# Reading a nanobody interface on ThiS

An arginine near the start of the target chain stands out in a site otherwise rich in glutamates, valines and glycines. The target is ThiS, a bacterial sulfur carrier protein, and the binder is a 126-residue nanobody.

Target sequence: MIVRMGKQSWEFSERMQVRELLRRLNVLPNMVVVVRNGETVTEDEWLEPTDEVEVIRVISGGGGVME

Starting nanobody: QVQLVESGGGLVQPGGSLRLSCVASGFTDGPNSVYVMGWFRQAPGKEREGLSRILSIFPDYTSYSDSVKGRFTISRDNAKNTVYLQMNSLKPEDTAVYYCARSRWFTLEAEEYKYWGQGTQVTVSS

The two are predicted to dock like this:
Amino acid sequence: MIVRMGKQSWEFSERMQVRELLRRLNVLPNMVVVVRNGETVTEDEWLEPTDEVEVIRVISGGGGVME
Amino acid sequence: QVQLVESGGGLVQPGGSLRLSCVASGFTDGPNSVYVMGWFRQAPGKEREGLSRILSIFPDYTSYSDSVKGRFTISRDNAKNTVYLQMNSLKPEDTAVYYCARSRWFTLEAEEYKYWGQGTQVTVSS
Repeated sequence: MIVRMGKQSWEFSERMQVRELLRRLNVLPNMVVVVRNGETVTEDEWLEPTDEVEVIRVISGGGGVME
Repeated sequence: QVQLVESGGGLVQPGGSLRLSCVASGFTDGPNSVYVMGWFRQAPGKEREGLSRILSIFPDYTSYSDSVKGRFTISRDNAKNTVYLQMNSLKPEDTAVYYCARSRWFTLEAEEYKYWGQGTQVTVSS
């Protein structure tokens, strides 16, 4: 599976639960939203080797800089 | 037949305001669908510039380019499938064609935006 978080990306060839992915990325589940193939998923759900996954850090409030 | 349609462009004096709208249709979104809407602009002879983006599931999850930060505000109304760009304190250098776009990735890169509107002209001149 292809995983993106910010400017970082990873590739995993194995099936895993969302919670296992977050453990490997060293992120807390309550600090992120996980998106699988354009839809939100929870930490109990499974990610397949063909999935496109984005981990989005959630920050309350507006603002940021376009790159 | 997905479609993005911008509106609200026009001629305005320096210091004035405009609100652009981007209406989306034909997308098969559900309550868990995640996408990014962005505003871009292109002046004649210049590269396309990313201005702002908003995440579909968190309306406060926004970002702005330095050129418009503090003057422009992105917002959305999911019930109307509409994204807005409120433009305040307009300057002549804001003159451009303004585009809305949609991506599946939360990214700042224009090349990762798959769907584009036709554009709406904004002209800031006395």

All structures and binding outcomes here come from computation, and none is measured. Numbering runs sequentially along each chain, without an antibody scheme.

At the start, the nanobody's CDR3 loop meets that arginine, Arg4, and the target strand from Glu52 to Glu54. CDR1 makes backbone hydrogen bonds to target Gly38 and Thr40, while CDR2 covers target Val33 and Ile56. Each variant carries one mutation in the nanobody and is compared with the parent, the best design so far.

## CDR3 and CDR1 along the target's strands and loop

What happens when we change tryptophan 105 to tyrosine?

Prediction: Affinity is expected to fall sharply. Binder Trp105 lies against target Arg4, Glu52, Val53 and Glu54, whereas the variant cannot be placed reliably. Charged side chains have nonpolar stems, and a broad double ring may cover these better than a single ring with a polar tip.

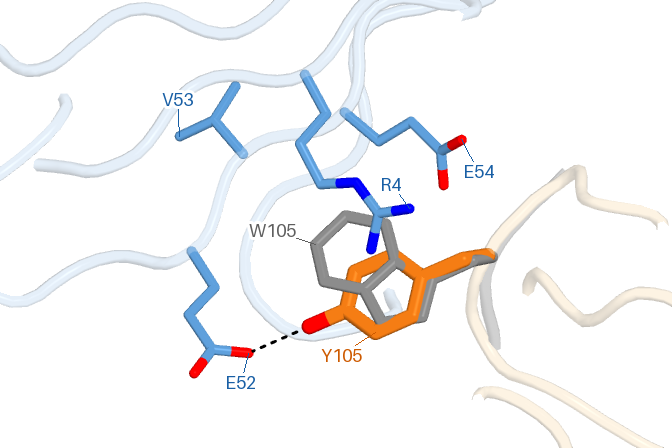
Tryptophan 105 to tyrosine, with the old side chain gray, the new one orange, and target Arg4, Glu52, Val53 and Glu54 blue. Throughout, dashed lines are the polar contacts of just the one model drawn; only those that persist from model to model count as bonds in the text.

Over in CDR1, what does asparagine 32 to tyrosine do?

Prediction: The mutation is predicted to diminish binding. Binder Asn32 pairs its backbone with that of target Thr40 and makes a further hydrogen bond to the same residue. Tyrosine yields no dependable model of the complex, perhaps because it is too bulky for this close approach.

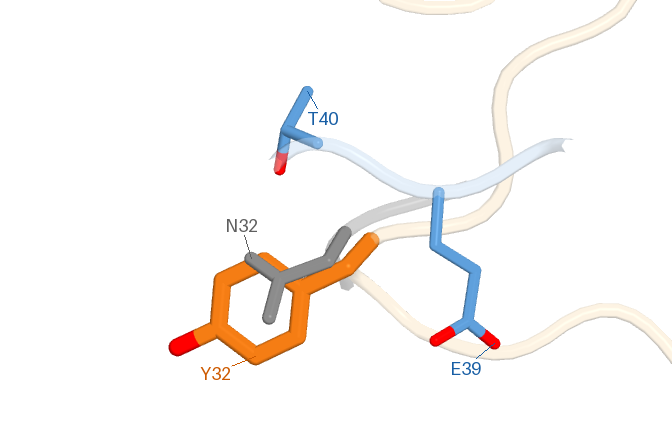
Asparagine 32 to tyrosine, beside target Glu39 and Thr40.

## Near the target's tail

Does it matter if we remove a CDR2 charge, changing aspartate 60 to asparagine?

Prediction: Computed affinity stays about level. The aspartate only grazes target Gly62, and the asparagine only grazes target Met66, so the charge seems to contribute little.

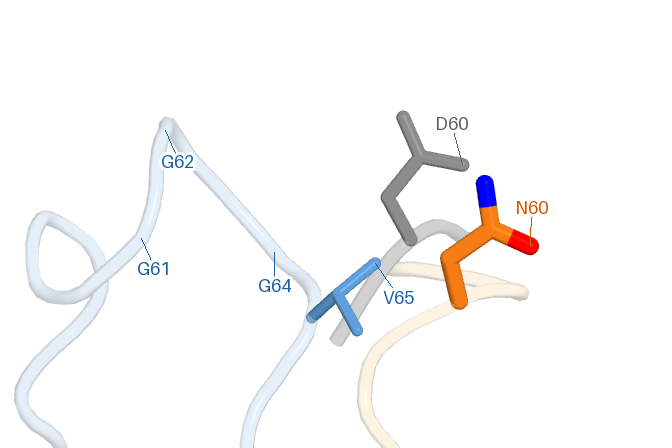
Aspartate 60 to asparagine, with target Gly61, Gly62, Gly64 and Val65.

What if we add a charge in CDR3, with leucine 108 to lysine?

Prediction: Predicted affinity increases, and this variant becomes the parent. The leucine has no lasting contact with ThiS, while the lysine just reaches target Glu67. A positive charge near the acidic end of the chain may help, although so light a contact does not establish a salt bridge.

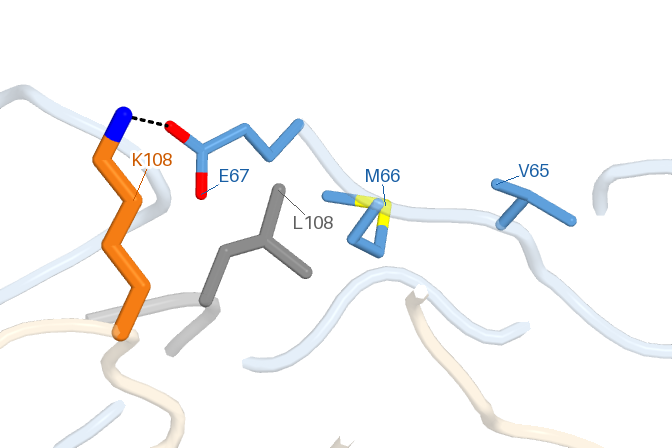
Leucine 108 to lysine, near target Val65, Met66 and Glu67.

## Across the three binding loops

How does tryptophan 105 to phenylalanine fare?

Prediction: Modelled affinity decreases. Phenylalanine still rests on target Arg4, Glu52 and Glu54 but loses Val53. Elsewhere, binder Val34 gains target Glu39 and binder Tyr61 settles against target Arg57, while binder Phe58 leaves target Val58. The smaller ring apparently covers too little, and the new contacts do not compensate.

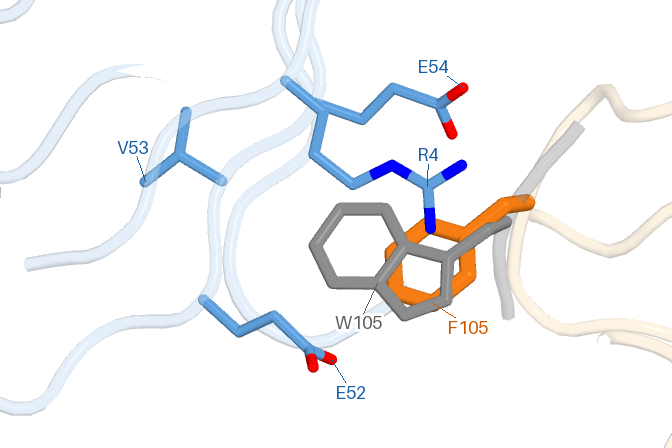
Tryptophan 105 to phenylalanine, with target Arg4, Glu52, Val53 and Glu54.

What would you expect from aspartate 60 to threonine?

Prediction: Expected binding hardly changes. Both side chains brush target Gly63 and Gly64, and threonine also skims Val65. Another small polar residue seems to serve equally well at this rim.

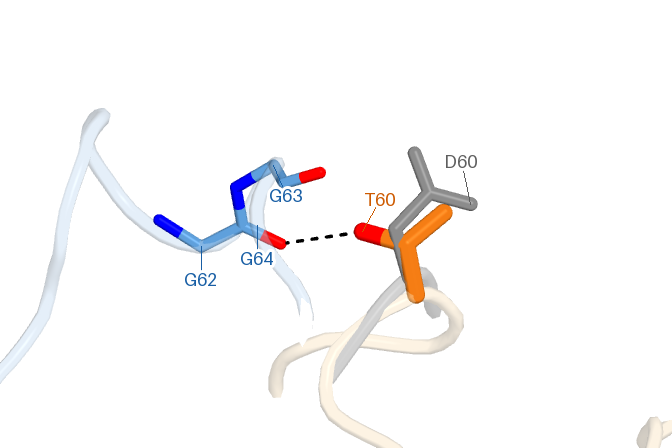
Aspartate 60 to threonine, alongside target Gly62, Gly63 and Gly64.

And from asparagine 32 to histidine?

Prediction: Predicted affinity holds steady. Histidine keeps both the backbone pairing and the additional hydrogen bond with target Thr40. Its compact polar ring probably fits a geometry that the longer tyrosine does not.

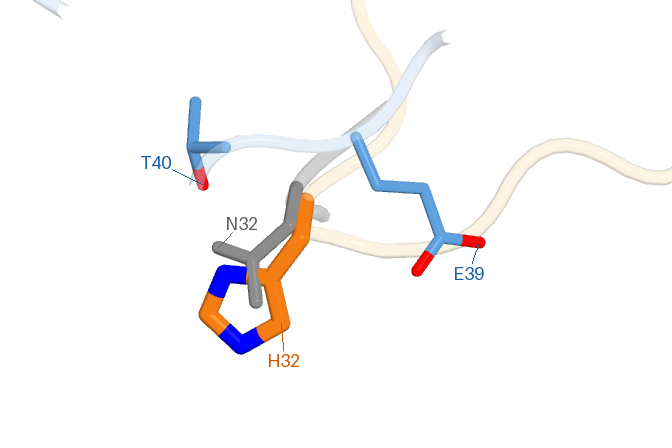
Asparagine 32 to histidine, next to target Glu39 and Thr40.

What follows if we change aspartate 60 to leucine?

Prediction: Binding is predicted to weaken. The aspartate's faint contacts with target Gly63 and Gly64 disappear, and leucine finds no stable partner. Since asparagine and threonine are tolerated, the likely cost is a greasy side chain with nothing to bury it.

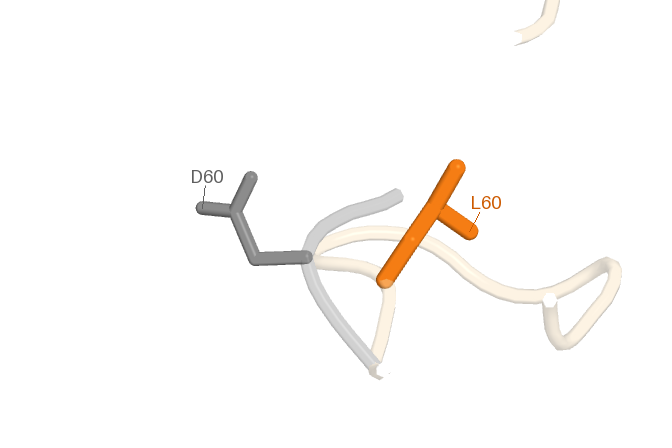
Aspartate 60 to leucine, with the old binder laid onto the new pose and no target residue close enough to draw.

How does the interface respond to tryptophan 105 to arginine?

Prediction: Computed affinity drops steeply. The tryptophan's fit across target Arg4 and Glu52 to Glu54 gives way to an uncertain placement. Arginine could in principle pair with the glutamates, but it lacks the broad ring and may be repelled by target Arg4.

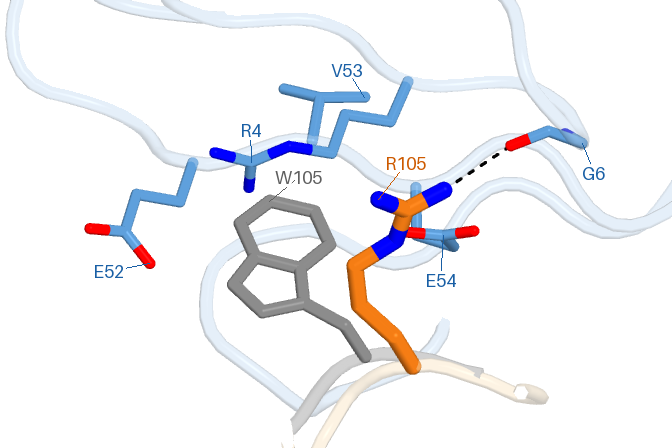
Tryptophan 105 to arginine, among target Arg4, Gly6, Glu52, Val53 and Glu54.

In CDR2, what is the effect of tyrosine 61 to valine?

Prediction: Predicted affinity decreases. Binder Tyr61 lies against target Ile56, Gly64 and Met66 and hydrogen-bonds to the backbone of target Arg57. Valine touches target Val58 and Val65 instead, and the missing ring and hydrogen bond plausibly explain the decline. Other contacts shift too: binder Val34 and Phe106 gain target Glu39 and Val65 respectively, while binder Phe58 and Trp105 lose target Val58 and Val53.

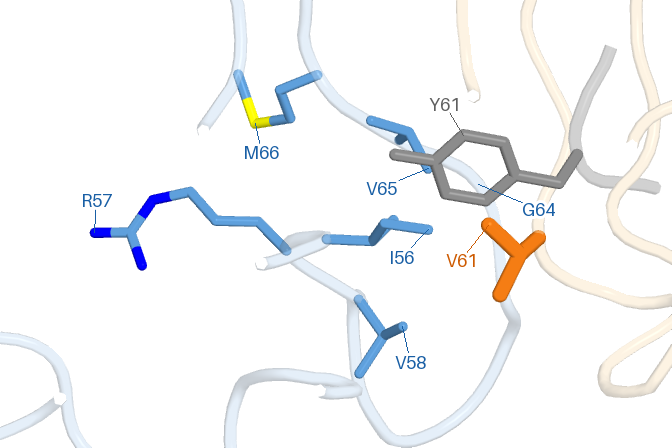
Tyrosine 61 to valine, with target Ile56, Arg57, Val58, Gly64, Val65 and Met66.

What about an acidic side chain, from tryptophan 105 to glutamate?

Prediction: This is predicted to diminish binding greatly. No trustworthy arrangement replaces the ring's contacts with target Arg4 and the neighboring strand. Any attraction to Arg4 is probably outweighed by lost packing and by repulsion from target Glu52 and Glu54.

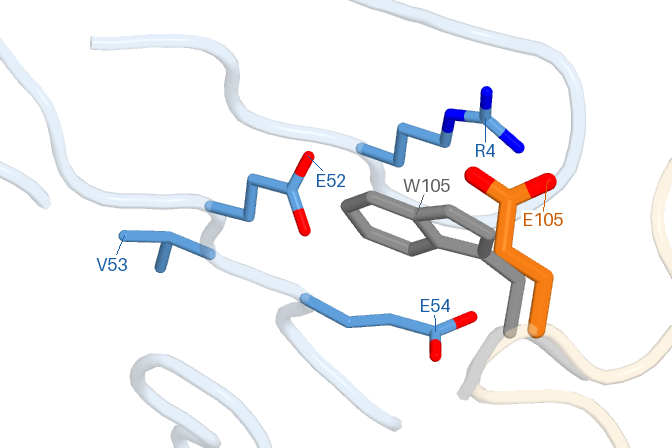
Tryptophan 105 to glutamate, laid onto the earlier design's pose, with target Arg4, Glu52, Val53 and Glu54.

## CDR3 and the acidic strand

One position earlier, what comes of arginine 104 to tyrosine?

Prediction: There is a large decrease in modelled affinity. Binder Arg104 leans on target Asn37 and forms a salt bridge with target Glu52. With tyrosine, the nanobody's position becomes uncertain, which suggests that the charge pair helps anchor the loop.

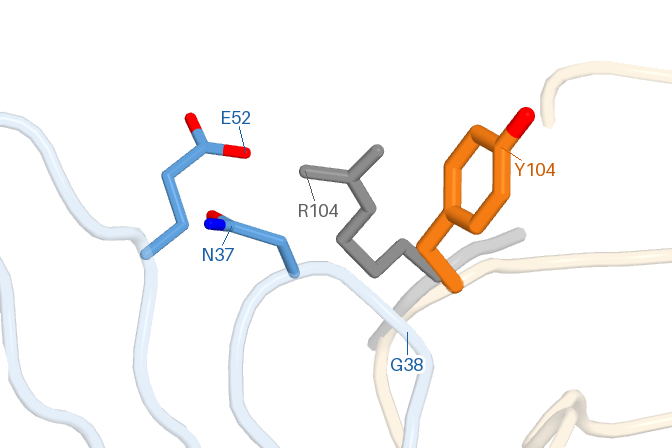
Arginine 104 to tyrosine, near target Asn37, Gly38 and Glu52.

What happens with a larger ring, from phenylalanine 106 to tryptophan?

Prediction: The mutation is predicted to boost binding, and it joins Lys108 in the parent. Either residue hydrogen-bonds to target Glu54 through its backbone, and binder Tyr61 merely trades target Met66 for Val65. These contacts do not explain the gain.

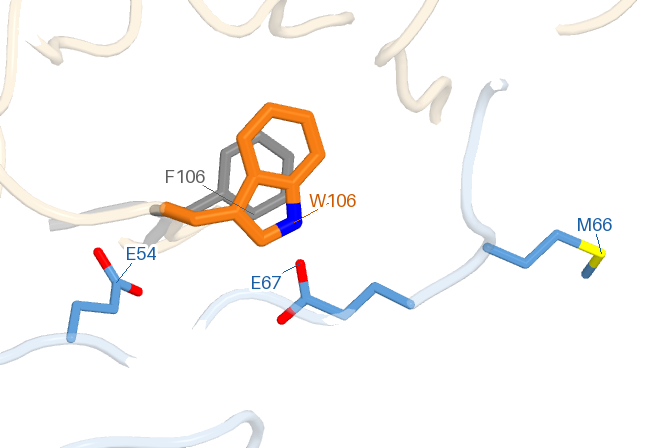
Phenylalanine 106 to tryptophan, with target Glu54, Met66 and Glu67.

With binder Trp106 now next door, how does tryptophan 105 to glutamate fare?

Prediction: Again, expected affinity plunges. The parent's Trp105 still spans target Arg4 and Glu52 to Glu54, and the variant has no reliable placement. The neighboring tryptophan apparently cannot stand in for it.

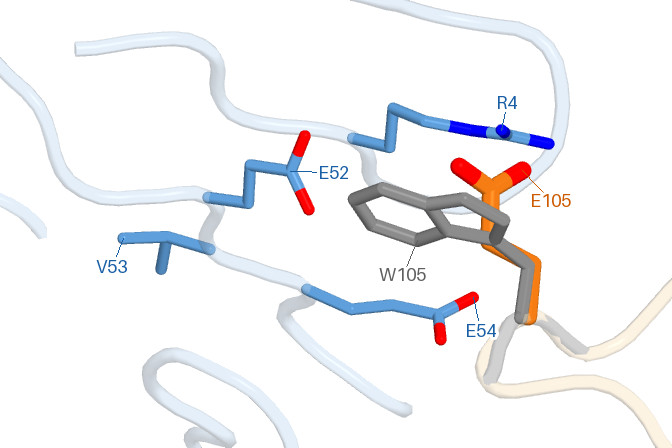
Tryptophan 105 to glutamate, superimposed on the earlier design's pose beside target Arg4, Glu52, Val53 and Glu54.

## CDR2 and its surroundings

What does isoleucine 57 to phenylalanine do?

Prediction: Computed binding is much the same, so the isoleucine stays. It lightly touches target Val33 and Thr40, whereas phenylalanine sits more firmly on Thr40. Binder Tyr61 meanwhile loses target Val58, so gain and loss may cancel.

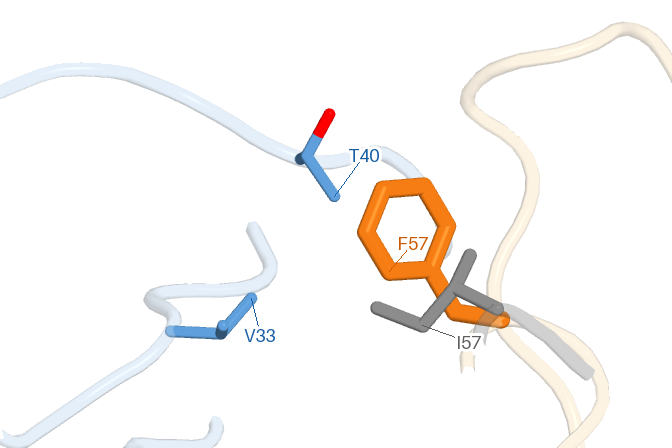
Isoleucine 57 to phenylalanine, beside target Val33 and Thr40.

How about a flexible side chain, from tyrosine 61 to methionine?

Prediction: Predicted affinity decreases. In this parent, the tyrosine contacts target Ile56, Arg57, Val58 and Val65 and hydrogen-bonds to the Arg57 backbone. Methionine retains only Ile56. Binder Asn32 also loses a hydrogen bond to target Thr40, and binder Arg104 leaves target Asn37. As with valine, hydrophobicity alone seems insufficient.

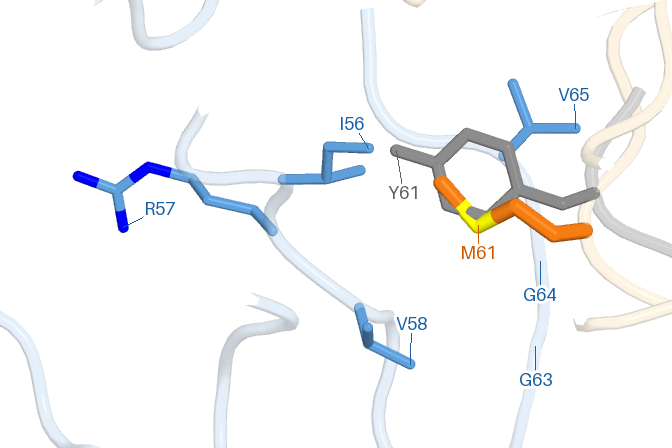
Tyrosine 61 to methionine, with target Ile56, Arg57, Val58, Gly63, Gly64 and Val65.

What would you guess for isoleucine 57 to threonine?

Prediction: Binding is predicted to weaken greatly. The light contacts with target Val33 and Thr40 vanish, and losses appear in all three loops. Binder Asn32 gives up a hydrogen bond to target Thr40, binder Phe58 parts from target Val58, and binder Arg104 from target Asn37. Since phenylalanine is tolerated, hydrophobic bulk here may support the shape of the binding surface.

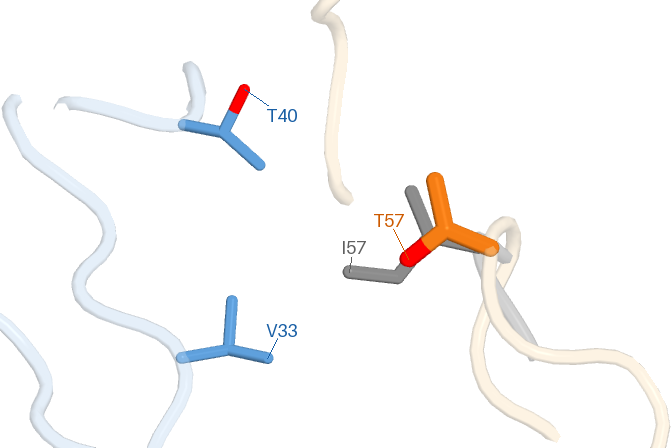
Isoleucine 57 to threonine, shown with target Val33 and Thr40.

## The flanks of CDR1 and CDR2

In CDR1, what results from valine 36 to threonine?

Prediction: Modelled affinity increases, and the mutation is carried forward. Neither residue makes a persistent contact with ThiS, so the interface offers no explanation. Threonine has nearly the shape of valine but carries a hydroxyl, which might influence the loops from within the nanobody.

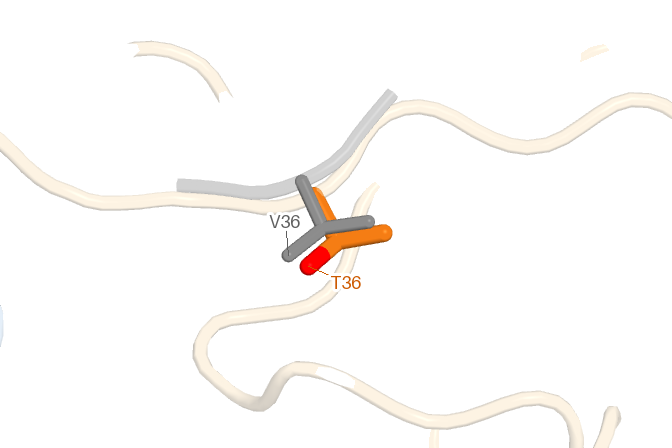
Valine 36 to threonine, with no target residue near enough to be shown.

And in CDR2, what results from threonine 62 to histidine?

Prediction: Predicted affinity is essentially unchanged, and the parent is kept. Threonine grazes target Val65, while histidine also brushes Gly64 and Met66, and binder Ser63 comes to rest on target Glu67. Such additions may count for little along a glycine-rich, probably mobile tail.

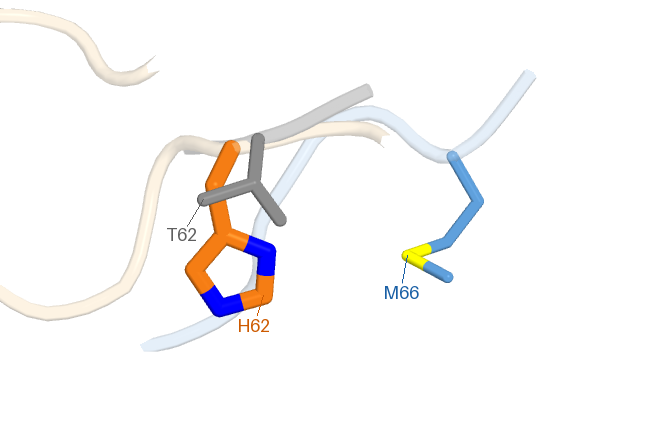
Threonine 62 to histidine, near target Met66.

## The whole interface

The best design overall combines leucine 108 to lysine, phenylalanine 106 to tryptophan and valine 36 to threonine. Its predicted affinity is far higher than that of the starting nanobody, and its interface is modelled with confidence.

Final nanobody: QVQLVESGGGLVQPGGSLRLSCVASGFTDGPNSVYTMGWFRQAPGKEREGLSRILSIFPDYTSYSDSVKGRFTISRDNAKNTVYLQMNSLKPEDTAVYYCARSRWWTKEAEEYKYWGQGTQVTVSS

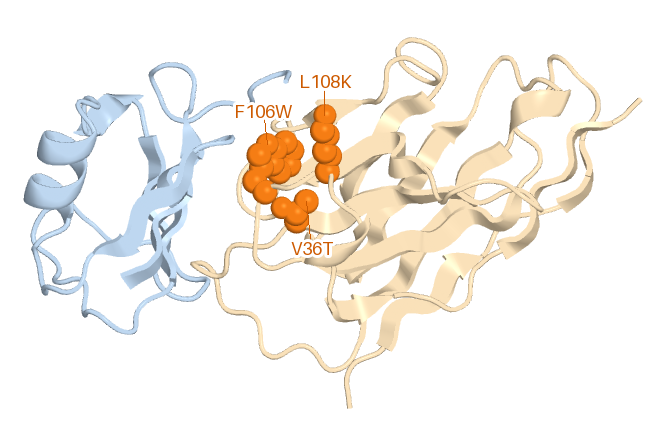
The whole final complex, with the target pale blue, the binder pale orange, and side chains that differ from the start as orange spheres.

So what does ThiS want from a binder? In CDR3, the predictions favor tryptophan at 105, spread over target Arg4 and Glu52 to Glu54, and arginine at 104, paired with target Glu52. They also prefer tryptophan to phenylalanine at 106, and lysine to leucine at 108. Salt bridges from binder Glu112 to target Arg4 and from binder Arg53 to target Glu67 appear in the final model, though no variant tests them.

In CDR2, the predictions favor tyrosine at 61, which both covers target Ile56 and bonds to the target backbone, and a sizable hydrophobic residue at 57. Binder Leu55 and Phe58, also untested, cover the target's nonpolar Ile56, Val33 and Val58. In CDR1, asparagine or histidine at 32 preserves the hydrogen bonds to target Thr40, and threonine is preferred to valine at 36.

The predictions argue against a smaller ring or a charge at binder position 105, tyrosine at 32 or 104, valine or methionine at 61, threonine at 57, and leucine at 60, where small polar side chains suffice.